Tuning a nanobody against a helix-turn-helix protein

Our target is a DNA-binding helix-turn-helix protein, possibly just one domain of it. The site we are looking at combines helical surface with the neighbouring loops, and our binder is a nanobody of 124 residues.

Here is the target: MDNVKFSLAAARVNAGYTQAEVAKMLHKTPQTIVNWENGRSPIDTANFVFLCELYKVPQSFIFVPSKST

And here is the starting nanobody: QVQLQESGGGLVQAGDSLRLSCAASGRTSSYFSMGWFRQAPGKEREFVAGINATGRITHYADFVKGRFTISRDNVKNTVYLQMNSLKPEDTAVYYCAAKYFILGIKNPEGLQYWGQGTQVTVSS

Structure prediction before any mutation:
Amino acid sequence: MDNVKFSLAAARVNAGYTQAEVAKMLHKTPQTIVNWENGRSPIDTANFVFLCELYKVPQSFIFVPSKST
Amino acid sequence: QVQLQESGGGLVQAGDSLRLSCAASGRTSSYFSMGWFRQAPGKEREFVAGINATGRITHYADFVKGRFTISRDNVKNTVYLQMNSLKPEDTAVYYCAAKYFILGIKNPEGLQYWGQGTQVTVSS
């Protein structure tokens, strides 16, 4: 378990949130959440910390794409 | 070190209710999805109910048929199983179990932590 990494999307689904719900909580669009999850946009540290707290997942378990393609 | 401690089992009559509790302790226990399993004598351990860490996802075995409700209190880090309309066939040792994600909660092979169990006996 200590070396296992999960995507942001997997963490969100495991926590029971839709992309639209998360977007509303952050005052963002659902497309912003989509873009963070697929790596099209980088997620800043503050939002990453917030999402990990919201999803109840340790930050160390999450692999965040660094670049979009 | 993670520990799971069940409580609330006992001897009751058919039609009665019981509430089981499972208190989780340990450094990362607030991140767990948690579930209840039961094992009757001579039978395999079977899934009863599961709940994810945020409490937003619940799963129930088909035999529950709305009689049991799983819930959690994330302040106390405790999961509850409210068992209503108990039947003699519900007699079993009930185990609390935990893992980091809800996916696979129904499969006992994937569970990382187990409690010692609490006996529920339902007489006719």

Every structure and binding outcome here comes from computation, not measurement. Residues are numbered sequentially along each chain, with no antibody numbering scheme.

At the start, all three binding loops take part. The nanobody's CDR1 lies against target Lys56, Val57 and Pro58. CDR2 hydrogen bonds to the backbone of target Asn14, Ala15 and Gly16 and forms a salt bridge with Glu21. CDR3 meets target Phe6, Asn14 and Phe61. A script picks the mutations, and each variant is built on the running best and compared with it.

Variant 1. We begin with I57V+F101L+G104E+Q112L. In the binder, Ile57 rests on target Gly16, and Phe101 on target Phe6 and Asn14. Gly104 has no lasting contact, and Gln112 only grazes target Met1. The variant scores below the starting design, which we keep. It cannot be placed reliably on the target, so we have no new contacts to read. Trimming two packing side chains may be the cost, but the mutations cannot be separated.

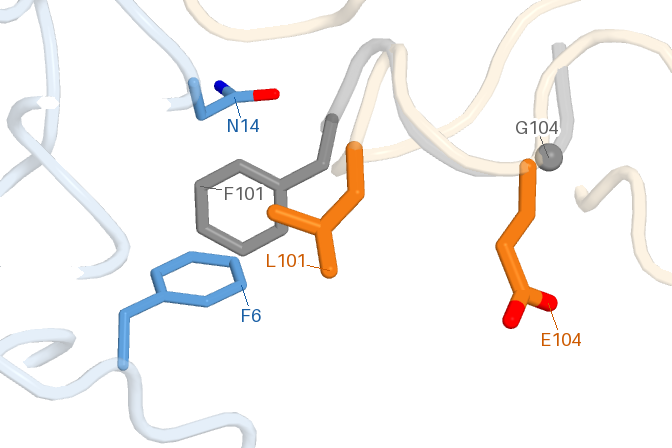
F101L and G104E with target Phe6 and Asn14, showing old side chains in gray, new ones in orange and target residues in blue. Dashes in these pictures mark polar contacts in a single prediction; only those that persist from model to model count as bonds in the text.

Variant 2. Next comes A53S+T54L+F101M. Binder Ala53 and Thr54 lean on target Lys56, and Thr54 also packs against target Ala15 and hydrogen bonds to its backbone. Phe101 touches target Phe6 and Asn14. This one comes out behind in the prediction, with no dependable binding arrangement. Leucine lacks threonine's hydroxyl, so a lost hydrogen bond is one plausible contributor.

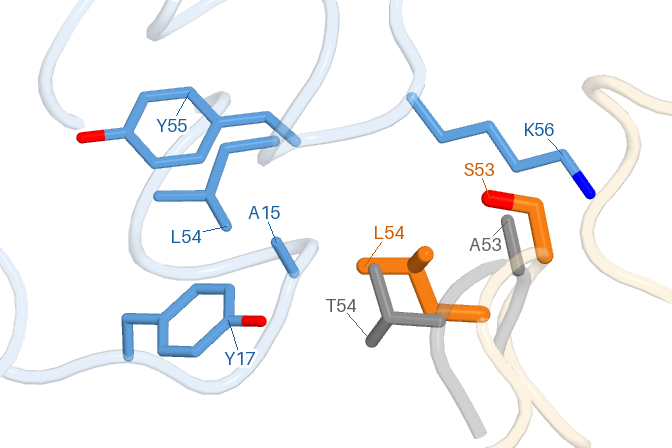
T54L and A53S with target Ala15, Tyr17, Leu54, Tyr55 and Lys56.

Variant 3. Now take a single mutation, Y31S. The binder's Tyr31, in CDR1, lies across target Lys56, Val57 and Pro58. The change is predicted to boost binding, and this becomes the running best. Ser31 gives up that packing and hydrogen bonds to the backbone of target Lys56. A small polar side chain seems to suit this spot better than a bulky ring, perhaps because its hydroxyl sits at the right distance from the backbone.

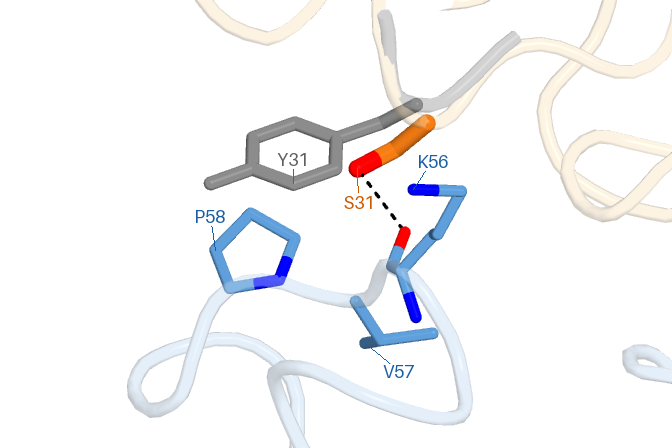
Y31S beside target Lys56, Val57 and Pro58.

Variant 4. With Ser31 in place, we try N52Q+A53D+F101Q. Binder Asn52 hydrogen bonds to the backbone of target Asn14 and Ala15, Ala53 sits by target Lys56, and Phe101 meets target Phe6. The result scores far below the running best, and its position on the target is uncertain. Glutamine may be too long to keep the bonds at 52 and too polar to replace the ring at 101.

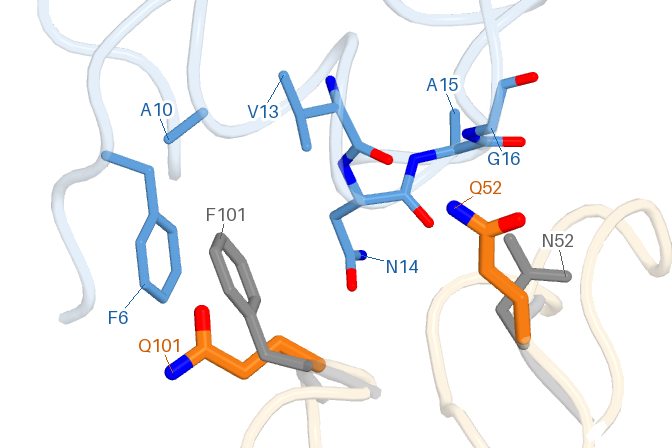
N52Q and F101Q, laid onto the earlier design's pose, with target residues including Phe6, Asn14 and Ala15.

Variant 5. Consider S30F+Y100L+L103A+K106R. Binder Ser30 just brushes target Lys56, Tyr100 rests against target Phe61, and Leu103 and Lys106 make no consistent contact. This variant comes out ahead in the prediction, and all four mutations carry forward. Phe30 now covers target Lys56 and Pro58, while Leu100 nestles among target Val4, Phe6 and Phe61. Ala103 and Arg106 stay off the interface. Added hydrophobic packing is the likely reason, though we cannot credit any one mutation from this variant.

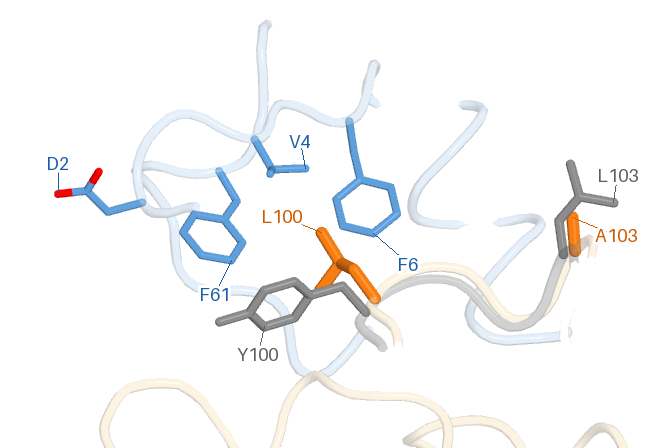
Y100L and L103A with target Asp2, Val4, Phe6 and Phe61.

Variant 6. S31N+S33F+R56F+F101L involves all three loops. Binder Ser31 bonds to the backbone of target Lys56, Ser33 grazes target Asn14, and Phe101 touches target Phe6. Binder Arg56 lies along target Gly16 and Tyr17, bonds to the Gly16 backbone and pairs with Glu21. The set is predicted to diminish binding sharply, and no clear docking emerges. Phenylalanine can supply neither arginine's salt bridge nor its hydrogen bond, which may be part of the explanation.

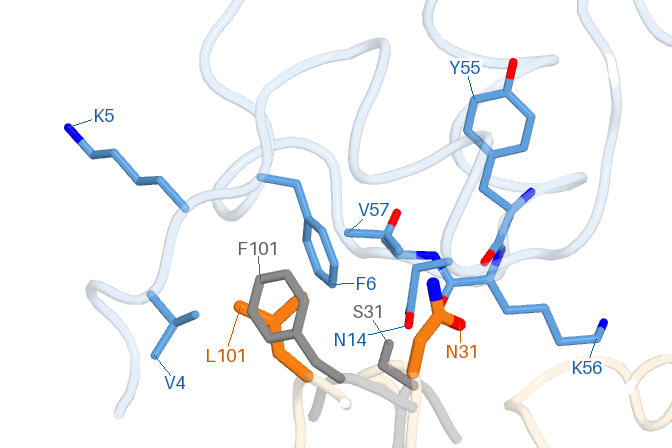
S31N and F101L, superimposed on the earlier design's pose, with target residues including Phe6, Asn14 and Lys56.

Variant 7. Here we have F30Q alone, replacing the binder ring that covers target Lys56 and Pro58. It scores below the running best. Gln30 finds no stable contact, and binder Leu100 also loses touch with target Val4. This isolates position 30 and suggests that the ring earns its place: proline and the carbon stretch of lysine offer nonpolar surface that a polar amide matches poorly.

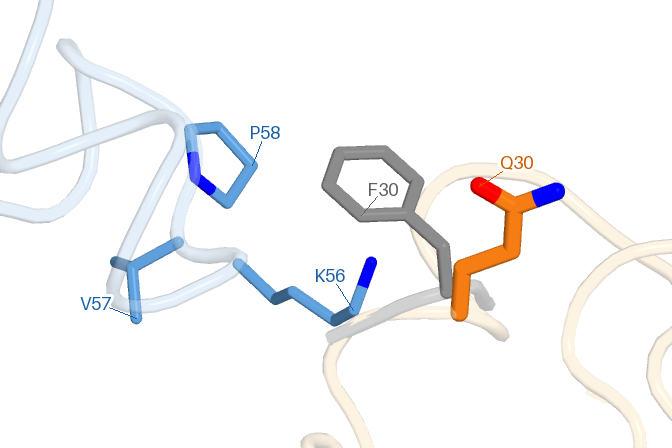
F30Q beside target Lys56, Val57 and Pro58.

Variant 8. We turn to F30Y+R56Q+L100P+F101G. Binder Phe30 contacts target Lys56 and Pro58, and Arg56 engages target Gly16, Tyr17 and Glu21. Leu100 sits among target Val4, Phe6 and Phe61, with Phe101 also on Phe6. In the prediction this falls far behind, without a trustworthy placement. The charge at 56 is gone, and proline next to glycine probably reshapes CDR3 while stripping away hydrophobic surface.

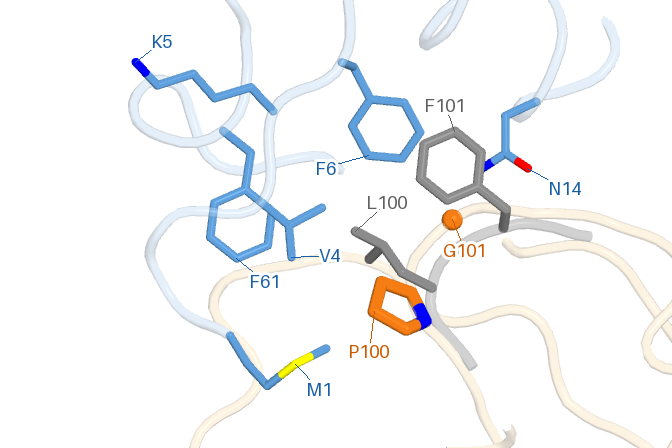
L100P and F101G, laid onto the earlier design's pose, with target residues including Val4, Phe6 and Phe61.

Variant 9. Now look at R27I+T28S+T54S+F101Y. Binder Arg27 has no regular partner, Thr28 touches target Phe61, Thr54 holds target Ala15 and Lys56, and Phe101 meets target Phe6. The variant scores far below the running best, and the model cannot settle how it docks. Three of these mutations look conservative, but losing two methyl groups and adding a hydroxyl near a hydrophobic patch could together spoil a close fit.

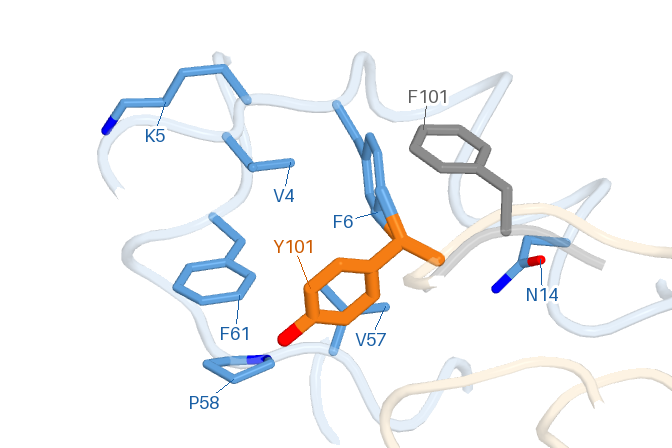
F101Y with target residues including Phe6, Asn14 and Phe61.

Variant 10. E109N removes a negative charge from the binder's CDR3, where Glu109 has no persistent contact with the target. It scores about level with the running best, which stays as it is. Asn109 makes no steady contact either, so this charge appears to matter little.

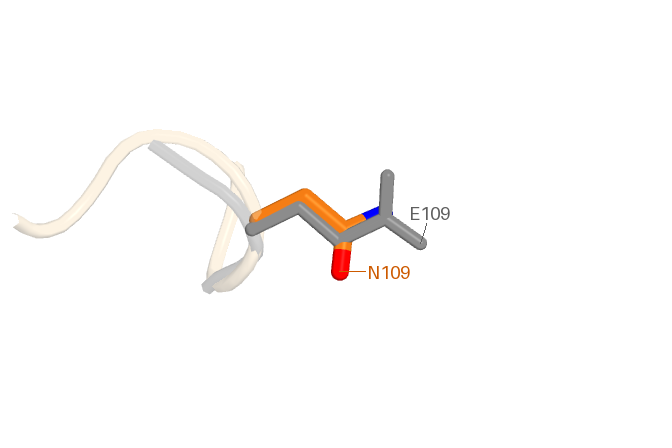
E109N, with no target residue near enough to draw.

Variant 11. F30V+I57L+L100F exchanges hydrophobic residues for other hydrophobic residues. Binder Phe30 lies on target Lys56 and Pro58, Ile57 on target Gly16, and Leu100 on target Val4, Phe6 and Phe61. The combination is predicted to diminish binding greatly. Val30 hardly reaches Lys56, Leu57 keeps Gly16, and Phe100 touches target Phe6, Val57 and Phe61. Elsewhere, binder Phe101 gains target Asn14, while Thr28 loses Phe61. Shape probably matters here, with too little bulk at 30 and perhaps too much at 100.

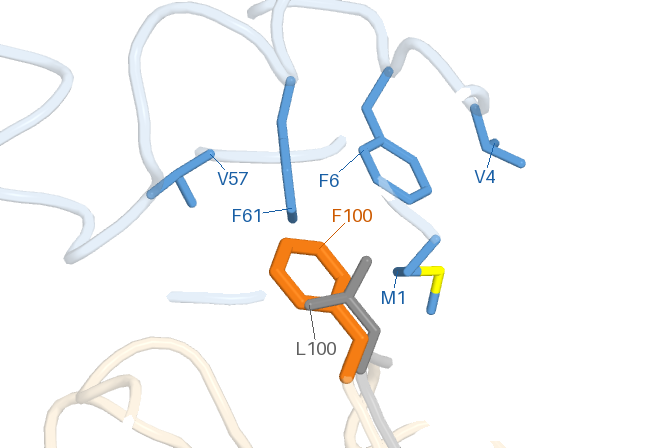
L100F with target Met1, Val4, Phe6, Val57 and Phe61.

Variant 12. K99A shortens the binder's Lys99, a CDR3 residue with no lasting target contact. It comes out behind in the prediction. Ala99 also stays off the target, although neighbouring Leu100 gains a backbone hydrogen bond to target Asn14. The contacts do not explain the loss.

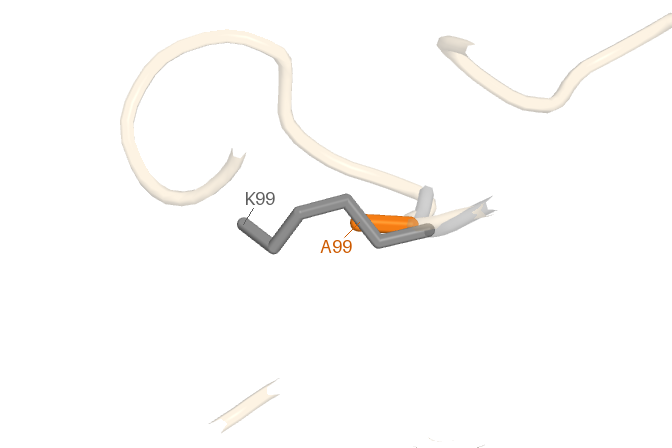
K99A, with no target residue close enough to show.

Variant 13. Next is S33I+A53L+I102L. Binder Ser33 and Ala53 lightly touch target Asn14 and Lys56, respectively, while Ile102 packs against Asn14 and bonds to it through its own backbone. This scores far below the running best and yields no convincing placement. Larger side chains at 33 and 53 may crowd the interface, or the altered branching at 102 may disturb the fit around Asn14.

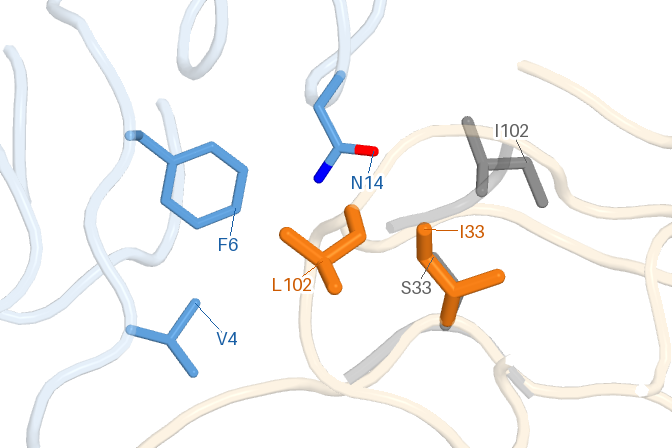
I102L and S33I, superimposed on the earlier design's pose, with target Val4, Phe6 and Asn14.

Variant 14. K99A+G104E+L111Q changes three residues in the binder's CDR3, none in steady contact with the target. The variant scores above the running best and takes its place. The new side chains make no steady contact either, but binder Leu100 trades target Val4 for Lys5 and gains the backbone bond to Asn14. That bond also appears with K99A alone, which loses ground, so it cannot be the whole story. G104E, L111Q or the combination may help indirectly, by adjusting the loop's shape or charge.

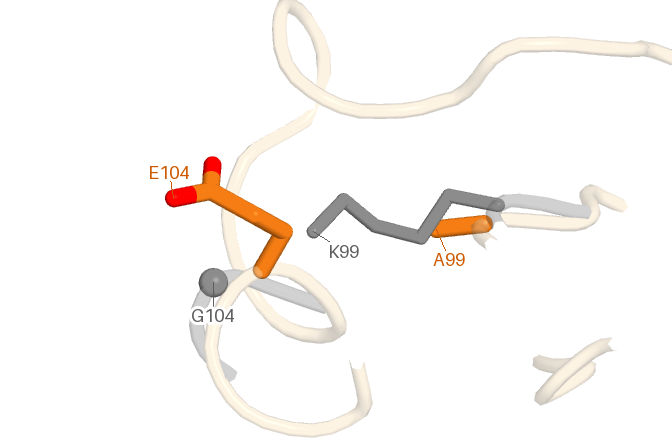
K99A and G104E, with no target residue near enough to draw.

Variant 15. On this new background we try F30V by itself. Binder Phe30 now spans target Lys56, Val57 and Pro58. The mutation is predicted to diminish binding. Val30 leaves that stretch and touches target Phe61 instead. Taken with the glutamine result, this suggests that position 30 needs reach and a broad face as well as nonpolar character.

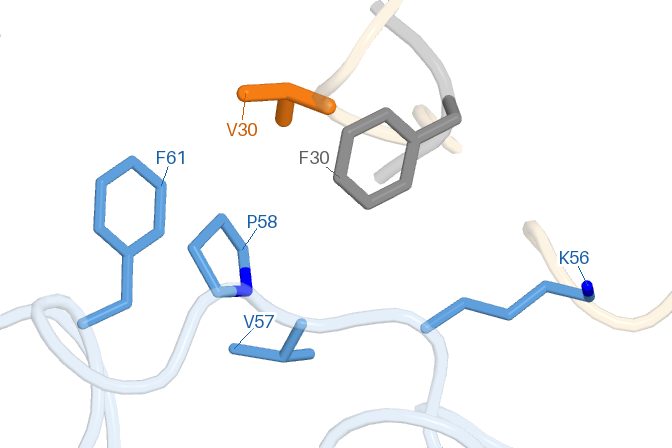
F30V with target Lys56, Val57, Pro58 and Phe61.

Variant 16. N52E replaces the binder asparagine that hydrogen bonds to the backbone of target Asn14 and Ala15. It comes out far behind in the prediction, with no reliable bound arrangement. Here one mutation is responsible. Glutamate is longer, carries a charge and cannot donate a hydrogen bond as the amide does, so it probably fits poorly against these backbone groups.

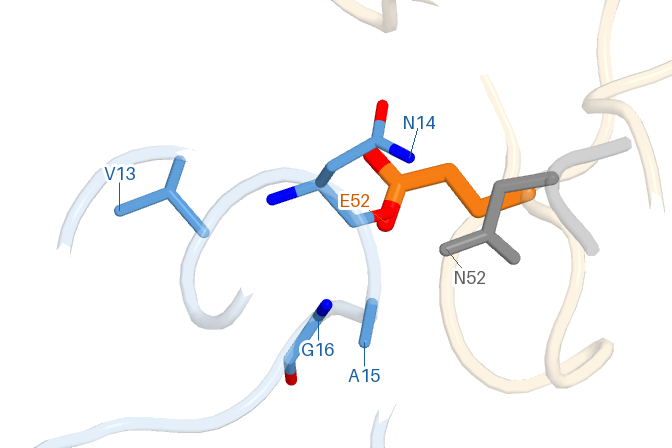
N52E with target Val13, Asn14, Ala15 and Gly16.

Variant 17. Take F30Y+R56S+I57N. Binder Phe30 covers target Lys56 through Pro58, Arg56 engages target Gly16, Tyr17 and Glu21, and Ile57 rests on Gly16. The variant scores far below the running best, and its docking is unresolved. Losing the salt bridge and the packing around Gly16 is a plausible cause, though the added hydroxyl at 30 could also contribute.

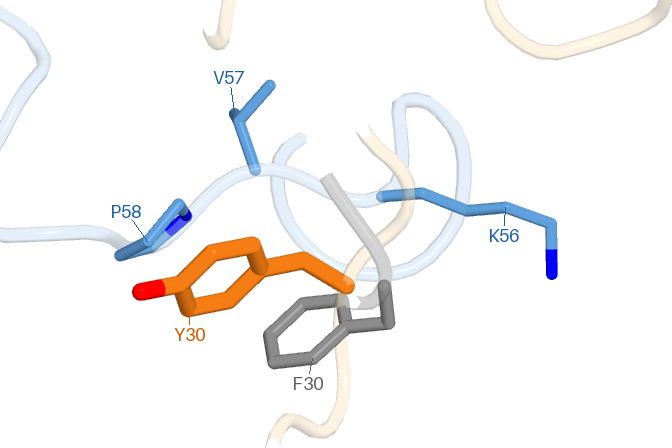
F30Y beside target Lys56, Val57 and Pro58.

So the overall best is variant 14, which carries S30F+Y31S+K99A+Y100L+L103A+G104E+K106R+L111Q. It comes out far ahead of the starting design in the prediction, and its interface is modelled with confidence.

Here is its sequence: QVQLQESGGGLVQAGDSLRLSCAASGRTSFSFSMGWFRQAPGKEREFVAGINATGRITHYADFVKGRFTISRDNVKNTVYLQMNSLKPEDTAVYYCAAALFIAEIRNPEGQQYWGQGTQVTVSS

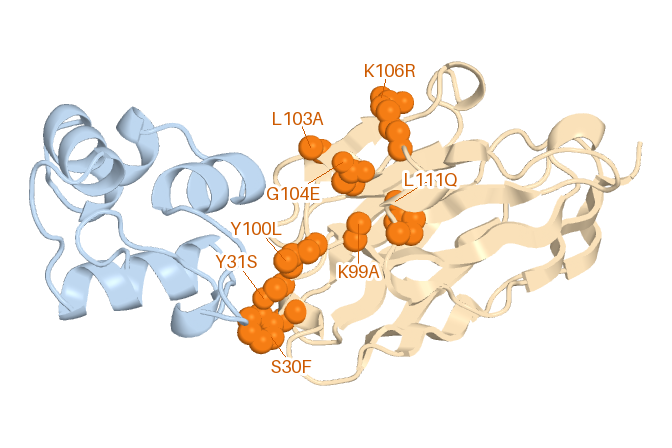
The whole final complex, with the target in pale blue, the binder in pale orange and the side chains that differ from the start as orange spheres.

What, then, does this target want from a binder? The predictions favor hydrogen bonds to its exposed backbone, with well-fitted hydrophobic packing alongside. In CDR2, that means the short amide of Asn52 and the hydroxyl of Thr54 at the target's Asn14 and Ala15 stretch, and a long, positive Arg56 reaching target Gly16 and Glu21, with small Ala53 and nonpolar Ile57 nearby. In CDR1, it means a phenyl ring at 30 over target Lys56 through Pro58, and a serine at 31 to bond with the backbone. In CDR3, it means leucine at 100 against target Phe6 and Phe61, phenylalanine at 101 on Phe6, and isoleucine at 102 on Asn14.

The evidence is cleanest for binder positions 30, 31 and 52, each mutated alone. The other interface preferences rest on combined mutations, although every variant that replaces Arg56 or Phe101 falls behind. The predictions argue against glutamate at 52 and a small or polar replacement at 30, and more tentatively against extra bulk at 33 and 53 or a ring at 100. They also favor judging CDR3 residues outside the interface in combination, since a mutation that loses alone can belong to a variant that comes out ahead.